Editing an antibody Fv against a DUF2750 domain-containing protein

The target, a DUF2750 domain-containing protein from Alteromonadales: MSLGSQISAFCKDVKKHQEVWLIEFEEDQFLEWIEEDGTRVLPIWSTESRVERTLQRLDQFGNGTPCGFTFDSFVEEWLPELKEAGIKLGPNWAGDNLTGTTLFPDELIGRIERC

The starting antibody Fv: VH: EVQLQESGPSLVKPSQTLSLTCSVTGDSVTDDDWSWIRKFPGNKLEYMGYIEDSGSTYYHPSLKSRISITRDTSKNQYYLQLNSVTTEDTATYYCASRLLDVWGAGTTVTVSS VL: DIVLTQSPATLSVTPGDSVSLSCRASQSVYTRLHWYQQKSHESPRLLIKYISKLMSGIPSRFSGSGSGTDFTLSINSVETEDFGMYFCQQSFSLPLTFGGGTKLEIK

A model of the two together, with the target as the first chain:
């Protein structure tokens, strides 16, 4: 497992494709994760292939499908709400237990700007 | 636009190793996951496996003992090796993206003595 | 392995007819069922992903429906370029598997 490589790949892919992907369930319901302290985390992926990889590994997401946004629309439409709610982002989480780093929205944006 | 093209022998003798190349254009071989699929006479399709952007692989369990999928980033290619072939491995072989939305043209391989 | 059973094996129609092709899974694949067309001497072409999401460039006469274990590809008013093989494919569980295909041919 390489947590730094997850973020590096996210940054590279976003710079190249300008897309962010979520797992959507029916009718605008999206995968969220709750940390032990109650903090909400929104897992996000930099490519559709990474979401498909996750869906194939983790059958508990039965009706989940990839849902893509342009990076600009994600920043404009999602980030303000996430920041207000204190929701962290989980970029390119992977593996049988869906593990990775969590970052506040501004931290992730700063990492993308520097890469 | 991503394009894939298979290359390799059209005839392989039983017990030998089948080696195929997929040349990728319009994307880097390290920027996506890449698959091999084959179609037997009679229109049966079989998913053989994939290689991830990380280099990790998945192989169909029935092939795991004799299949290898590798890549060469400097040539922007990925490869299929299938050891110890028999006439039952006669098929049209395709390379494709992991999402199976981009396919190569296919190459027909006959295993015969 | 998840077995996908397509029926009928062959469907003979006249251009202008509307048709439905069936795919049945041996266990639930949820929404992760996709449809491909393969014409003679061509590679497979993805038509529909996730049951009903039409790929860019695919004519609107194609549609997909179903859920769980039973899925249908429909073609409203078949055109001459539609003749060929149609395969369903599941992406819920590895290994990925394909149905045996339905051949759509001119009557």

Residues are numbered sequentially along each chain, not by an antibody scheme. Binder residues are labelled VH or VL, and all others belong to the target. The structures were computed, and every shift in binding described here was a prediction, with nothing measured.

The site was largely helical. Acidic VH residues faced the target's basic K12, K16, R50, R53 and R57, while CDR-H3 lay against the helix running through E48, S49, E52, R53 and Q56. VL reached that same helix and covered the adjoining loop and strand, from D59 to P66. The starting design served as the first running best.

The first mutant was VH R98V/VL R32F. In CDR-H3, VH R98 had hydrogen-bonded to Q56 and rested against R53 despite their shared charge. In CDR-L1, VL R32 had touched L55 and hydrogen-bonded to the backbone of L55, F61 and G62. The model suggested that the pair left affinity far lower than before, and it was dropped. No reliable bound structure emerged. Phenylalanine cannot replace arginine's hydrogen bonds, which may have mattered, but either edit could have been responsible.

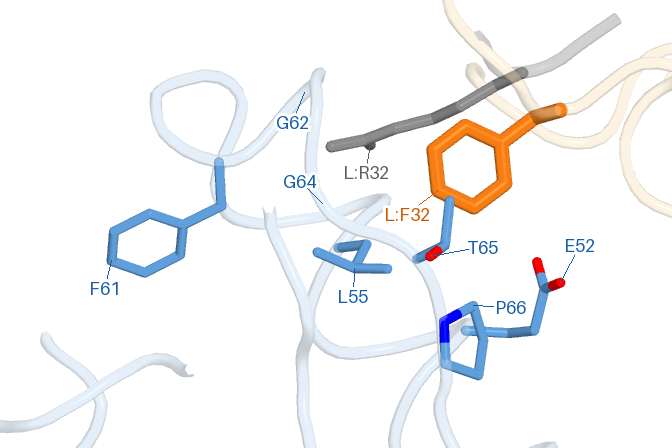
VL R32F is shown near target E52, L55, F61 and G62, with the old side chain in gray, the new one in orange and the target's residues in blue. Only one of the repeated predictions is pictured each time, with dashes for its possible hydrogen bonds; a bond that most other predictions lack is treated as absent in the text.

Next came VH D31Y/VL Y30H. VH D31, in CDR-H1, had formed salt bridges with K12 and K16, and VL Y30, in CDR-L1, had lain against G62 and N63. The pair probably left the binder holding about as tightly, by prediction, and was not kept. The new tyrosine lay against K12, K16 and H17, and the histidine retained both loop contacts. Nearby, VH D27 traded its salt bridge with K16 for a hydrogen bond to H17. New packing may have offset the lost charge pairs.

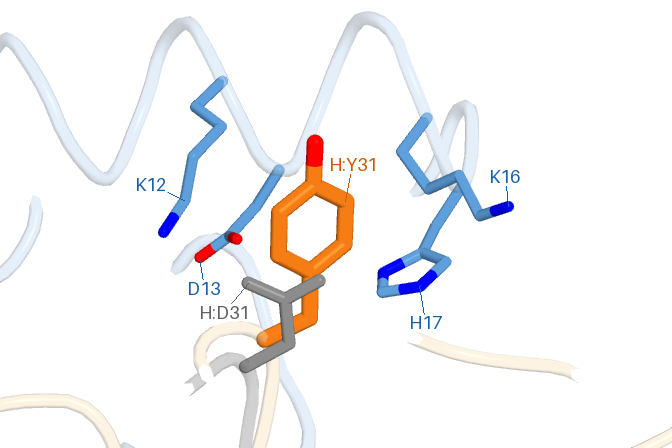
VH D31Y is shown with target K12, D13, K16 and H17.

In VL Y50W/VL L94R, both side chains grew. VL Y50, in CDR-L2, had hydrogen-bonded to E52 and rested on T65 and P66, whereas VL L94, in CDR-L3, had only grazed Q56. With these edits, the predicted hold on the target loosened, and the running best stood. The binder could not be placed with confidence. Tryptophan is bulkier than tyrosine and lacks its hydroxyl, so it may have fitted poorly, though the added arginine could also have been at fault.

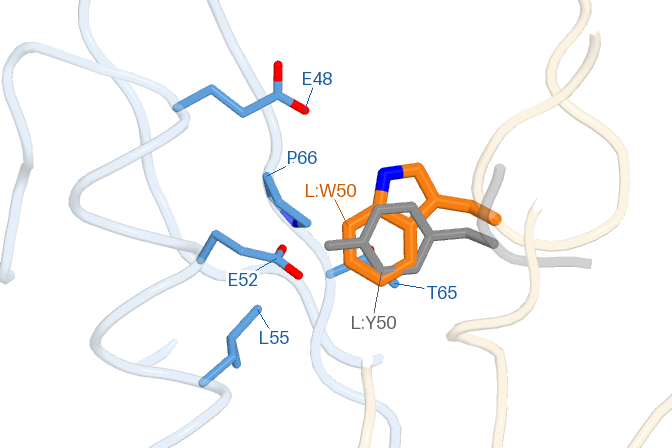
VL Y50W is shown with target E48, E52, L55, T65 and P66.

The following mutant was VL T31N/VL S91A. VL T31, in CDR-L1, had brushed N63, G64 and T65, and VL S91, in CDR-L3, had hydrogen-bonded to E52. In essence, the pair pushed predicted binding upward, and it became the running best. The asparagine settled against N63 and made two hydrogen bonds with it, one through its own backbone and one to the target's. The alanine only skimmed E52 and Q56. A firmer grip on the loop was a plausible reason, but this mutant alone could not divide the credit.

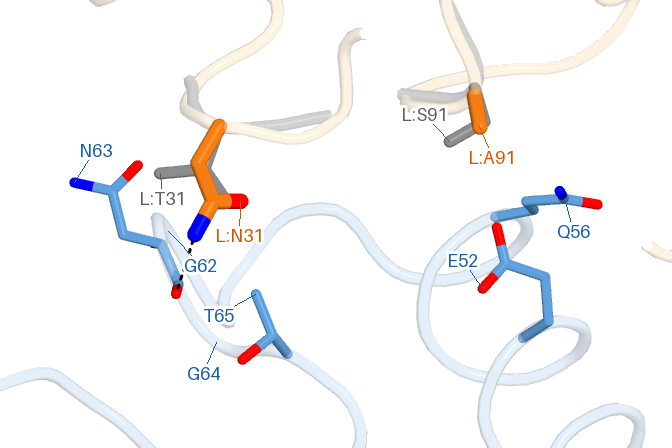
VL T31N/VL S91A is shown with target E52, Q56, N63, G64 and T65.

On that background, VH D27E/VL N31K altered the CDR-H1 aspartate that paired with K16 and the asparagine that had just engaged N63. The prediction flagged it as possibly making no difference to affinity, and it was set aside. The glutamate hardly reached K16. The lysine kept the bond from its own backbone to N63 and leaned on N63 and T65. A main-chain bond can survive a change of side chain, and the extra packing perhaps balanced what was lost.

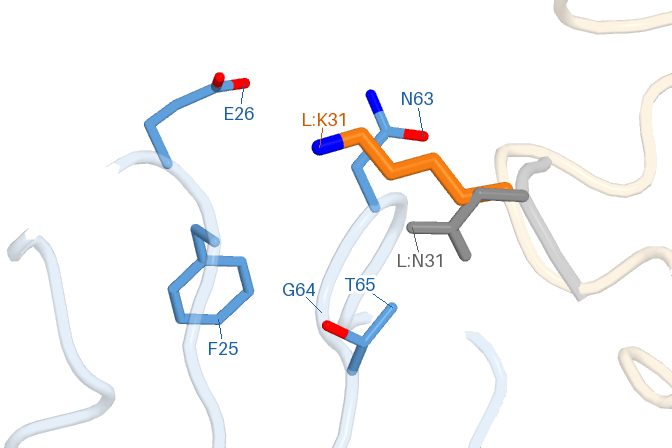
VL N31K is shown with target F25, E26, N63, G64 and T65.

VH D32T/VH S54F followed. VH D32, in CDR-H1, had hydrogen-bonded to S49, and VH S54, in CDR-H2, had scarcely met M1. Modified in this way, the binder held roughly steady in computed affinity, and neither edit was retained. Threonine preserved the bond to S49, while phenylalanine packed against M1 and A9. That added hydrophobic contact, at the margin of the site, seemed to be worth little.

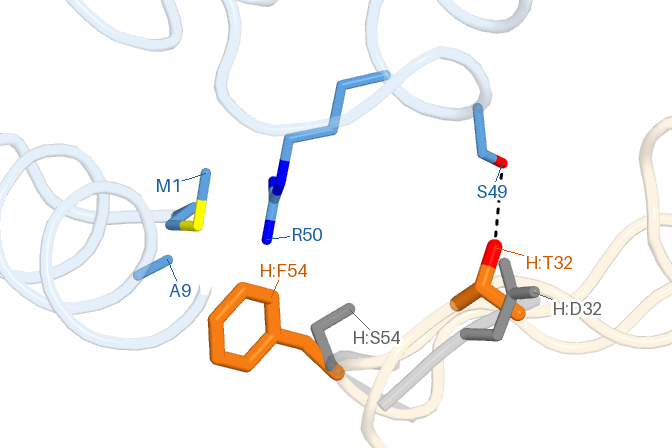
VH D32T/VH S54F is shown with target M1, A9, S49 and R50.

The single edit VL Y30P replaced the aromatic ring lying on G62 and N63. The model suggested that it left affinity lower than that of the running best, so the tyrosine stayed. Proline made no lasting contact with the target. Its neighbour VL N31 lost its backbone bond to N63, and VL F92 shifted from D59 to G62. Proline restricts the main chain, so it probably disturbed CDR-L1 as well as removing a packing surface.

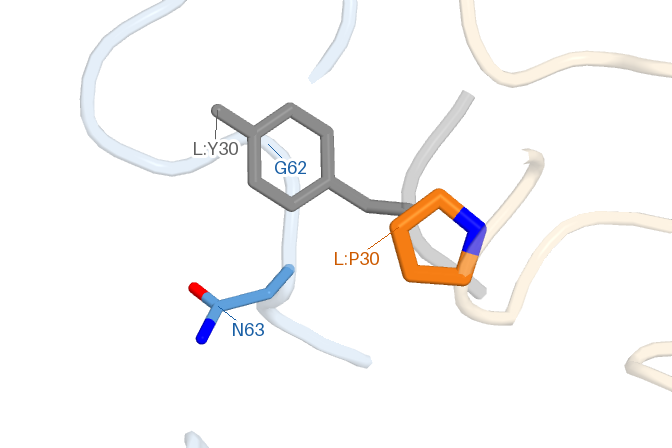
VL Y30P is shown with target G62 and N63.

VH R98W/VL N31A changed the arginine beside R53 and Q56 together with the asparagine bonded to N63. The likely result, as modelled, was a binder that held the target far less tightly, and it was discarded. There was no trustworthy complex to inspect. Tryptophan may have been too large for the space against the helix, or alanine may have weakened the hold on the loop.

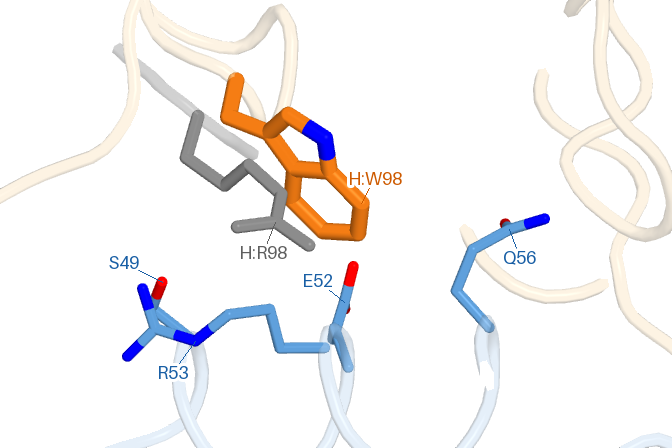
VH R98W is shown with target S49, E52, R53 and Q56.

Then came VH D33G/VL Y30H. VH D33, in CDR-H1, had formed a salt bridge with R53, and VL Y30 had covered G62 and N63. With this pair, the computed hold loosened greatly, and the running best was unchanged. The model found no dependable binding arrangement. Because VL Y30H had been tolerated in an earlier pairing, suspicion fell mainly on VH D33G, which removed a countercharge for R53 and probably made the loop more flexible.

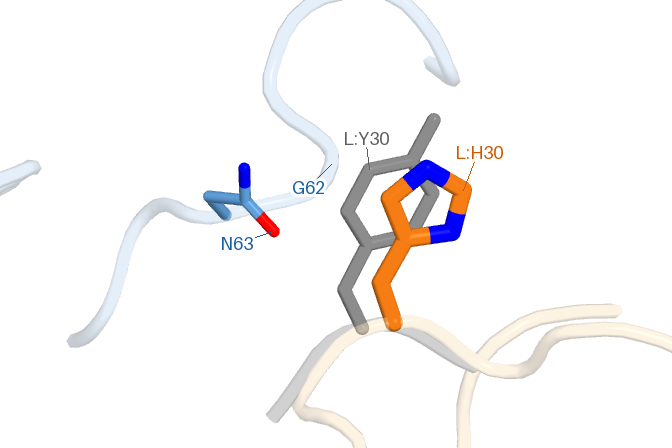
VL Y30H is shown with target G62 and N63.

VH T30E placed an acid at a CDR-H1 position that had made no stable contact. Basically, it moved predicted binding neither up nor down, and it was not carried forward. The glutamate made only glancing contact with K12. Opposite charges that meet loosely in water often contribute little, which may have been the case here.

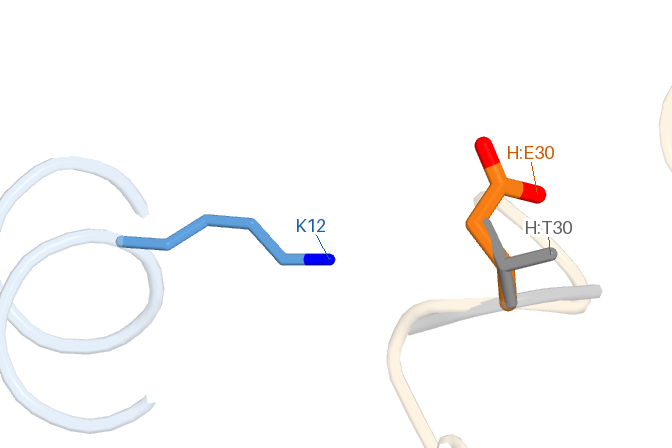
VH T30E is shown with target K12.

VH D32E/VL V29I added one carbon to each of two side chains. VH D32 had hydrogen-bonded to S49, while VL V29, in CDR-L1, had no regular partner on the target. The prediction flagged a possible gain in affinity, and this mutant became the running best. The glutamate still bonded to S49, and the isoleucine still made no steady contact. The contacts did not explain the gain or show which edit supplied it.

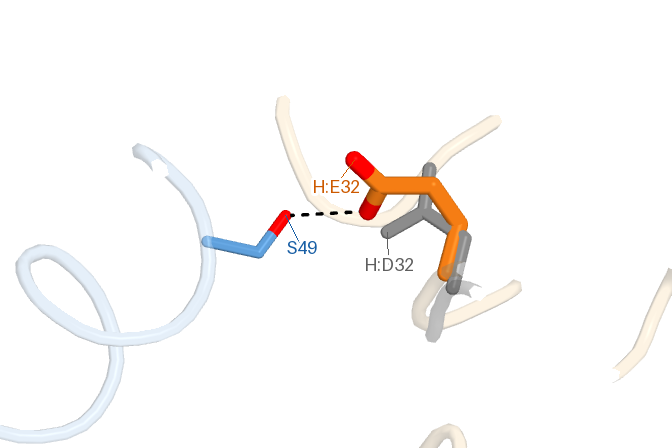
VH D32E is shown with target S49.

VL A91S restored the original serine where alanine had lightly touched E52 and Q56. Through this edit, the binder's modelled affinity fell, so the alanine was kept. Serine regained its hydrogen bond to E52 and added one from its backbone to Q56, but VL R32 lost a bond to the backbone of G64, and VH D31 no longer packed against K16. Stripping water from the hydroxyl, along with those shifts, may have cost more than the new bonds returned. The reversal suggested that alanine had contributed to the earlier paired gain.

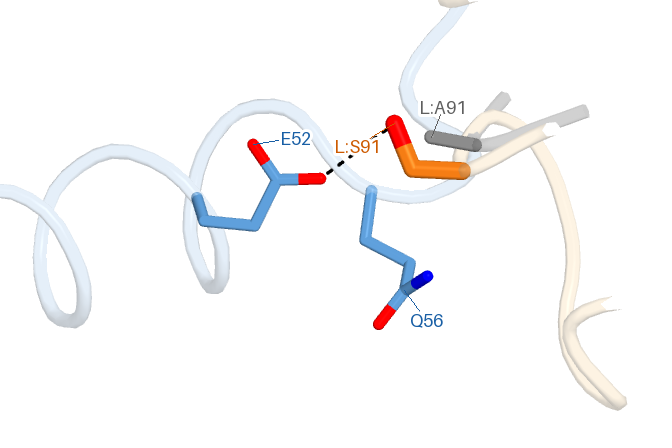
VL A91S is shown with target E52 and Q56.

VH R98F, made alone, replaced the arginine that bonded to Q56 and pressed against R53. The model suggested that it left affinity far higher than before, making this the running best. The ring packed against S49, E52 and R53. Elsewhere, VH E32 exchanged its bond to S49 for a salt bridge with K16 and a hydrogen bond to H17, and VL L96 came to rest on Q56. The likely reason was that a flat, neutral side chain covered the helix without repelling R53. Valine and tryptophan had also removed the charge, so size and shape may have mattered too, although each had come with a second edit that clouded the comparison.

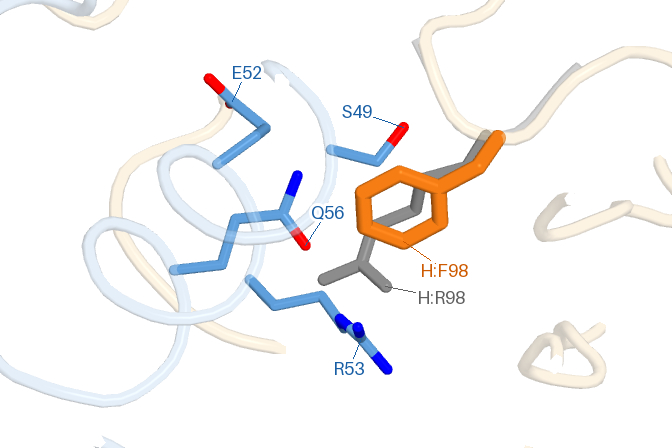
VH R98F is shown with target S49, E52, R53 and Q56.

VL Y30Q put a flexible amide in place of the ring on G62 and N63. It probably left the binder attached less tightly, according to the prediction, and was rejected. Glutamine touched G62 but no longer N63. Taken with the proline and histidine mutants, this suggested that the position favored an aromatic ring able to span both loop residues.

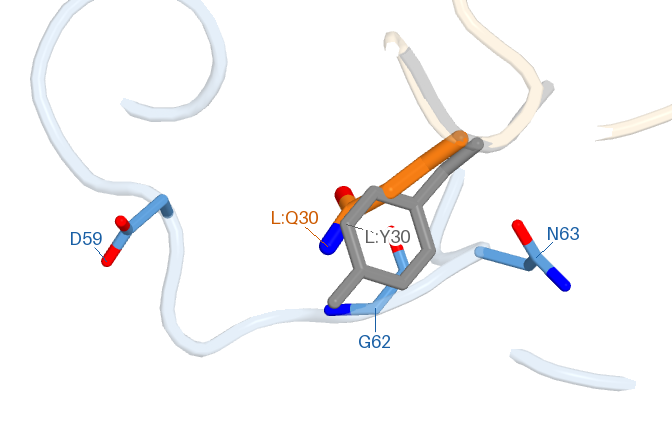
VL Y30Q is shown with target D59, G62 and N63.

VH L99W/VL L96F exchanged two leucines for aromatics. VH L99, in CDR-H3, had sat against E48 and E52, and VL L96, in CDR-L3, against Q56. With these edits, the expected hold on the target loosened sharply, and both leucines stayed. No convincing bound structure was obtained. Larger rings may have crowded the helix or the junction of VH and VL, but their separate effects remained unknown.

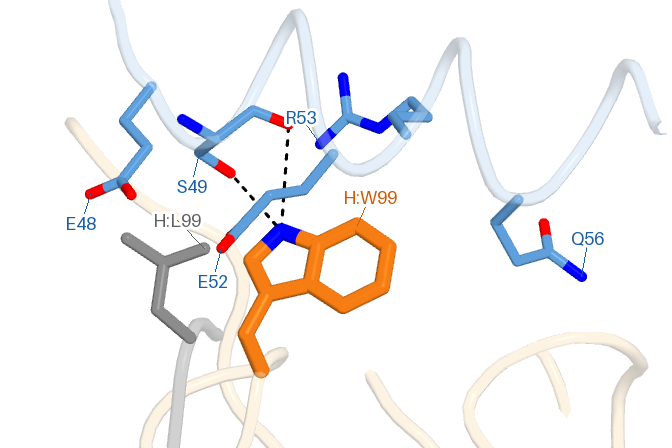
VH L99W is shown with target E48, S49, E52, R53 and Q56.

The best design overall carried VH D32E/VH R98F/VL V29I/VL T31N/VL S91A. It was predicted to bind far better than the starting design, and its interface was modelled with confidence.

The final design: VH: EVQLQESGPSLVKPSQTLSLTCSVTGDSVTDEDWSWIRKFPGNKLEYMGYIEDSGSTYYHPSLKSRISITRDTSKNQYYLQLNSVTTEDTATYYCASFLLDVWGAGTTVTVSS VL: DIVLTQSPATLSVTPGDSVSLSCRASQSIYNRLHWYQQKSHESPRLLIKYISKLMSGIPSRFSGSGSGTDFTLSINSVETEDFGMYFCQQAFSLPLTFGGGTKLEIK

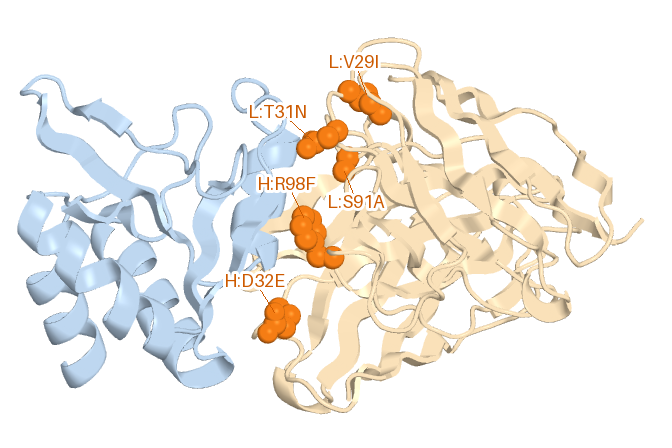
The whole final complex is shown with the target in pale blue, the binder in pale orange and the side chains that differ from the start as orange spheres.

Against this target, the predictions favored an acidic VH surface facing the basic helical residues. VH D27, VH D31 and VH E32 gathered around K16, with VH D31 also reaching K12, while VH D33, VH E52 and VH D53 together engaged R50, R53 and R57. At the centre, they favored phenylalanine at VH 98, the clearest single gain, along with a small nonpolar alanine at VL 91 and the leucines retained at VH 99 and VL 96. Along the target's loop, the preferred design offered an aromatic ring at VL 30 and hydrogen bonds to the backbone from VL N31 and VL R32. VL K49 and VL Y50 met the acidic E48 and E52.

The predictions argued against a positive charge at VH 98 beside R53, proline or glutamine at VL 30, and serine at VL 91. Less certainly, because those edits came in pairs, they discouraged removing VH D33 or VL R32, and placing tryptophan at VH 98, VH 99 or VL 50. Extra contacts at the rim of the site brought no clear predicted benefit.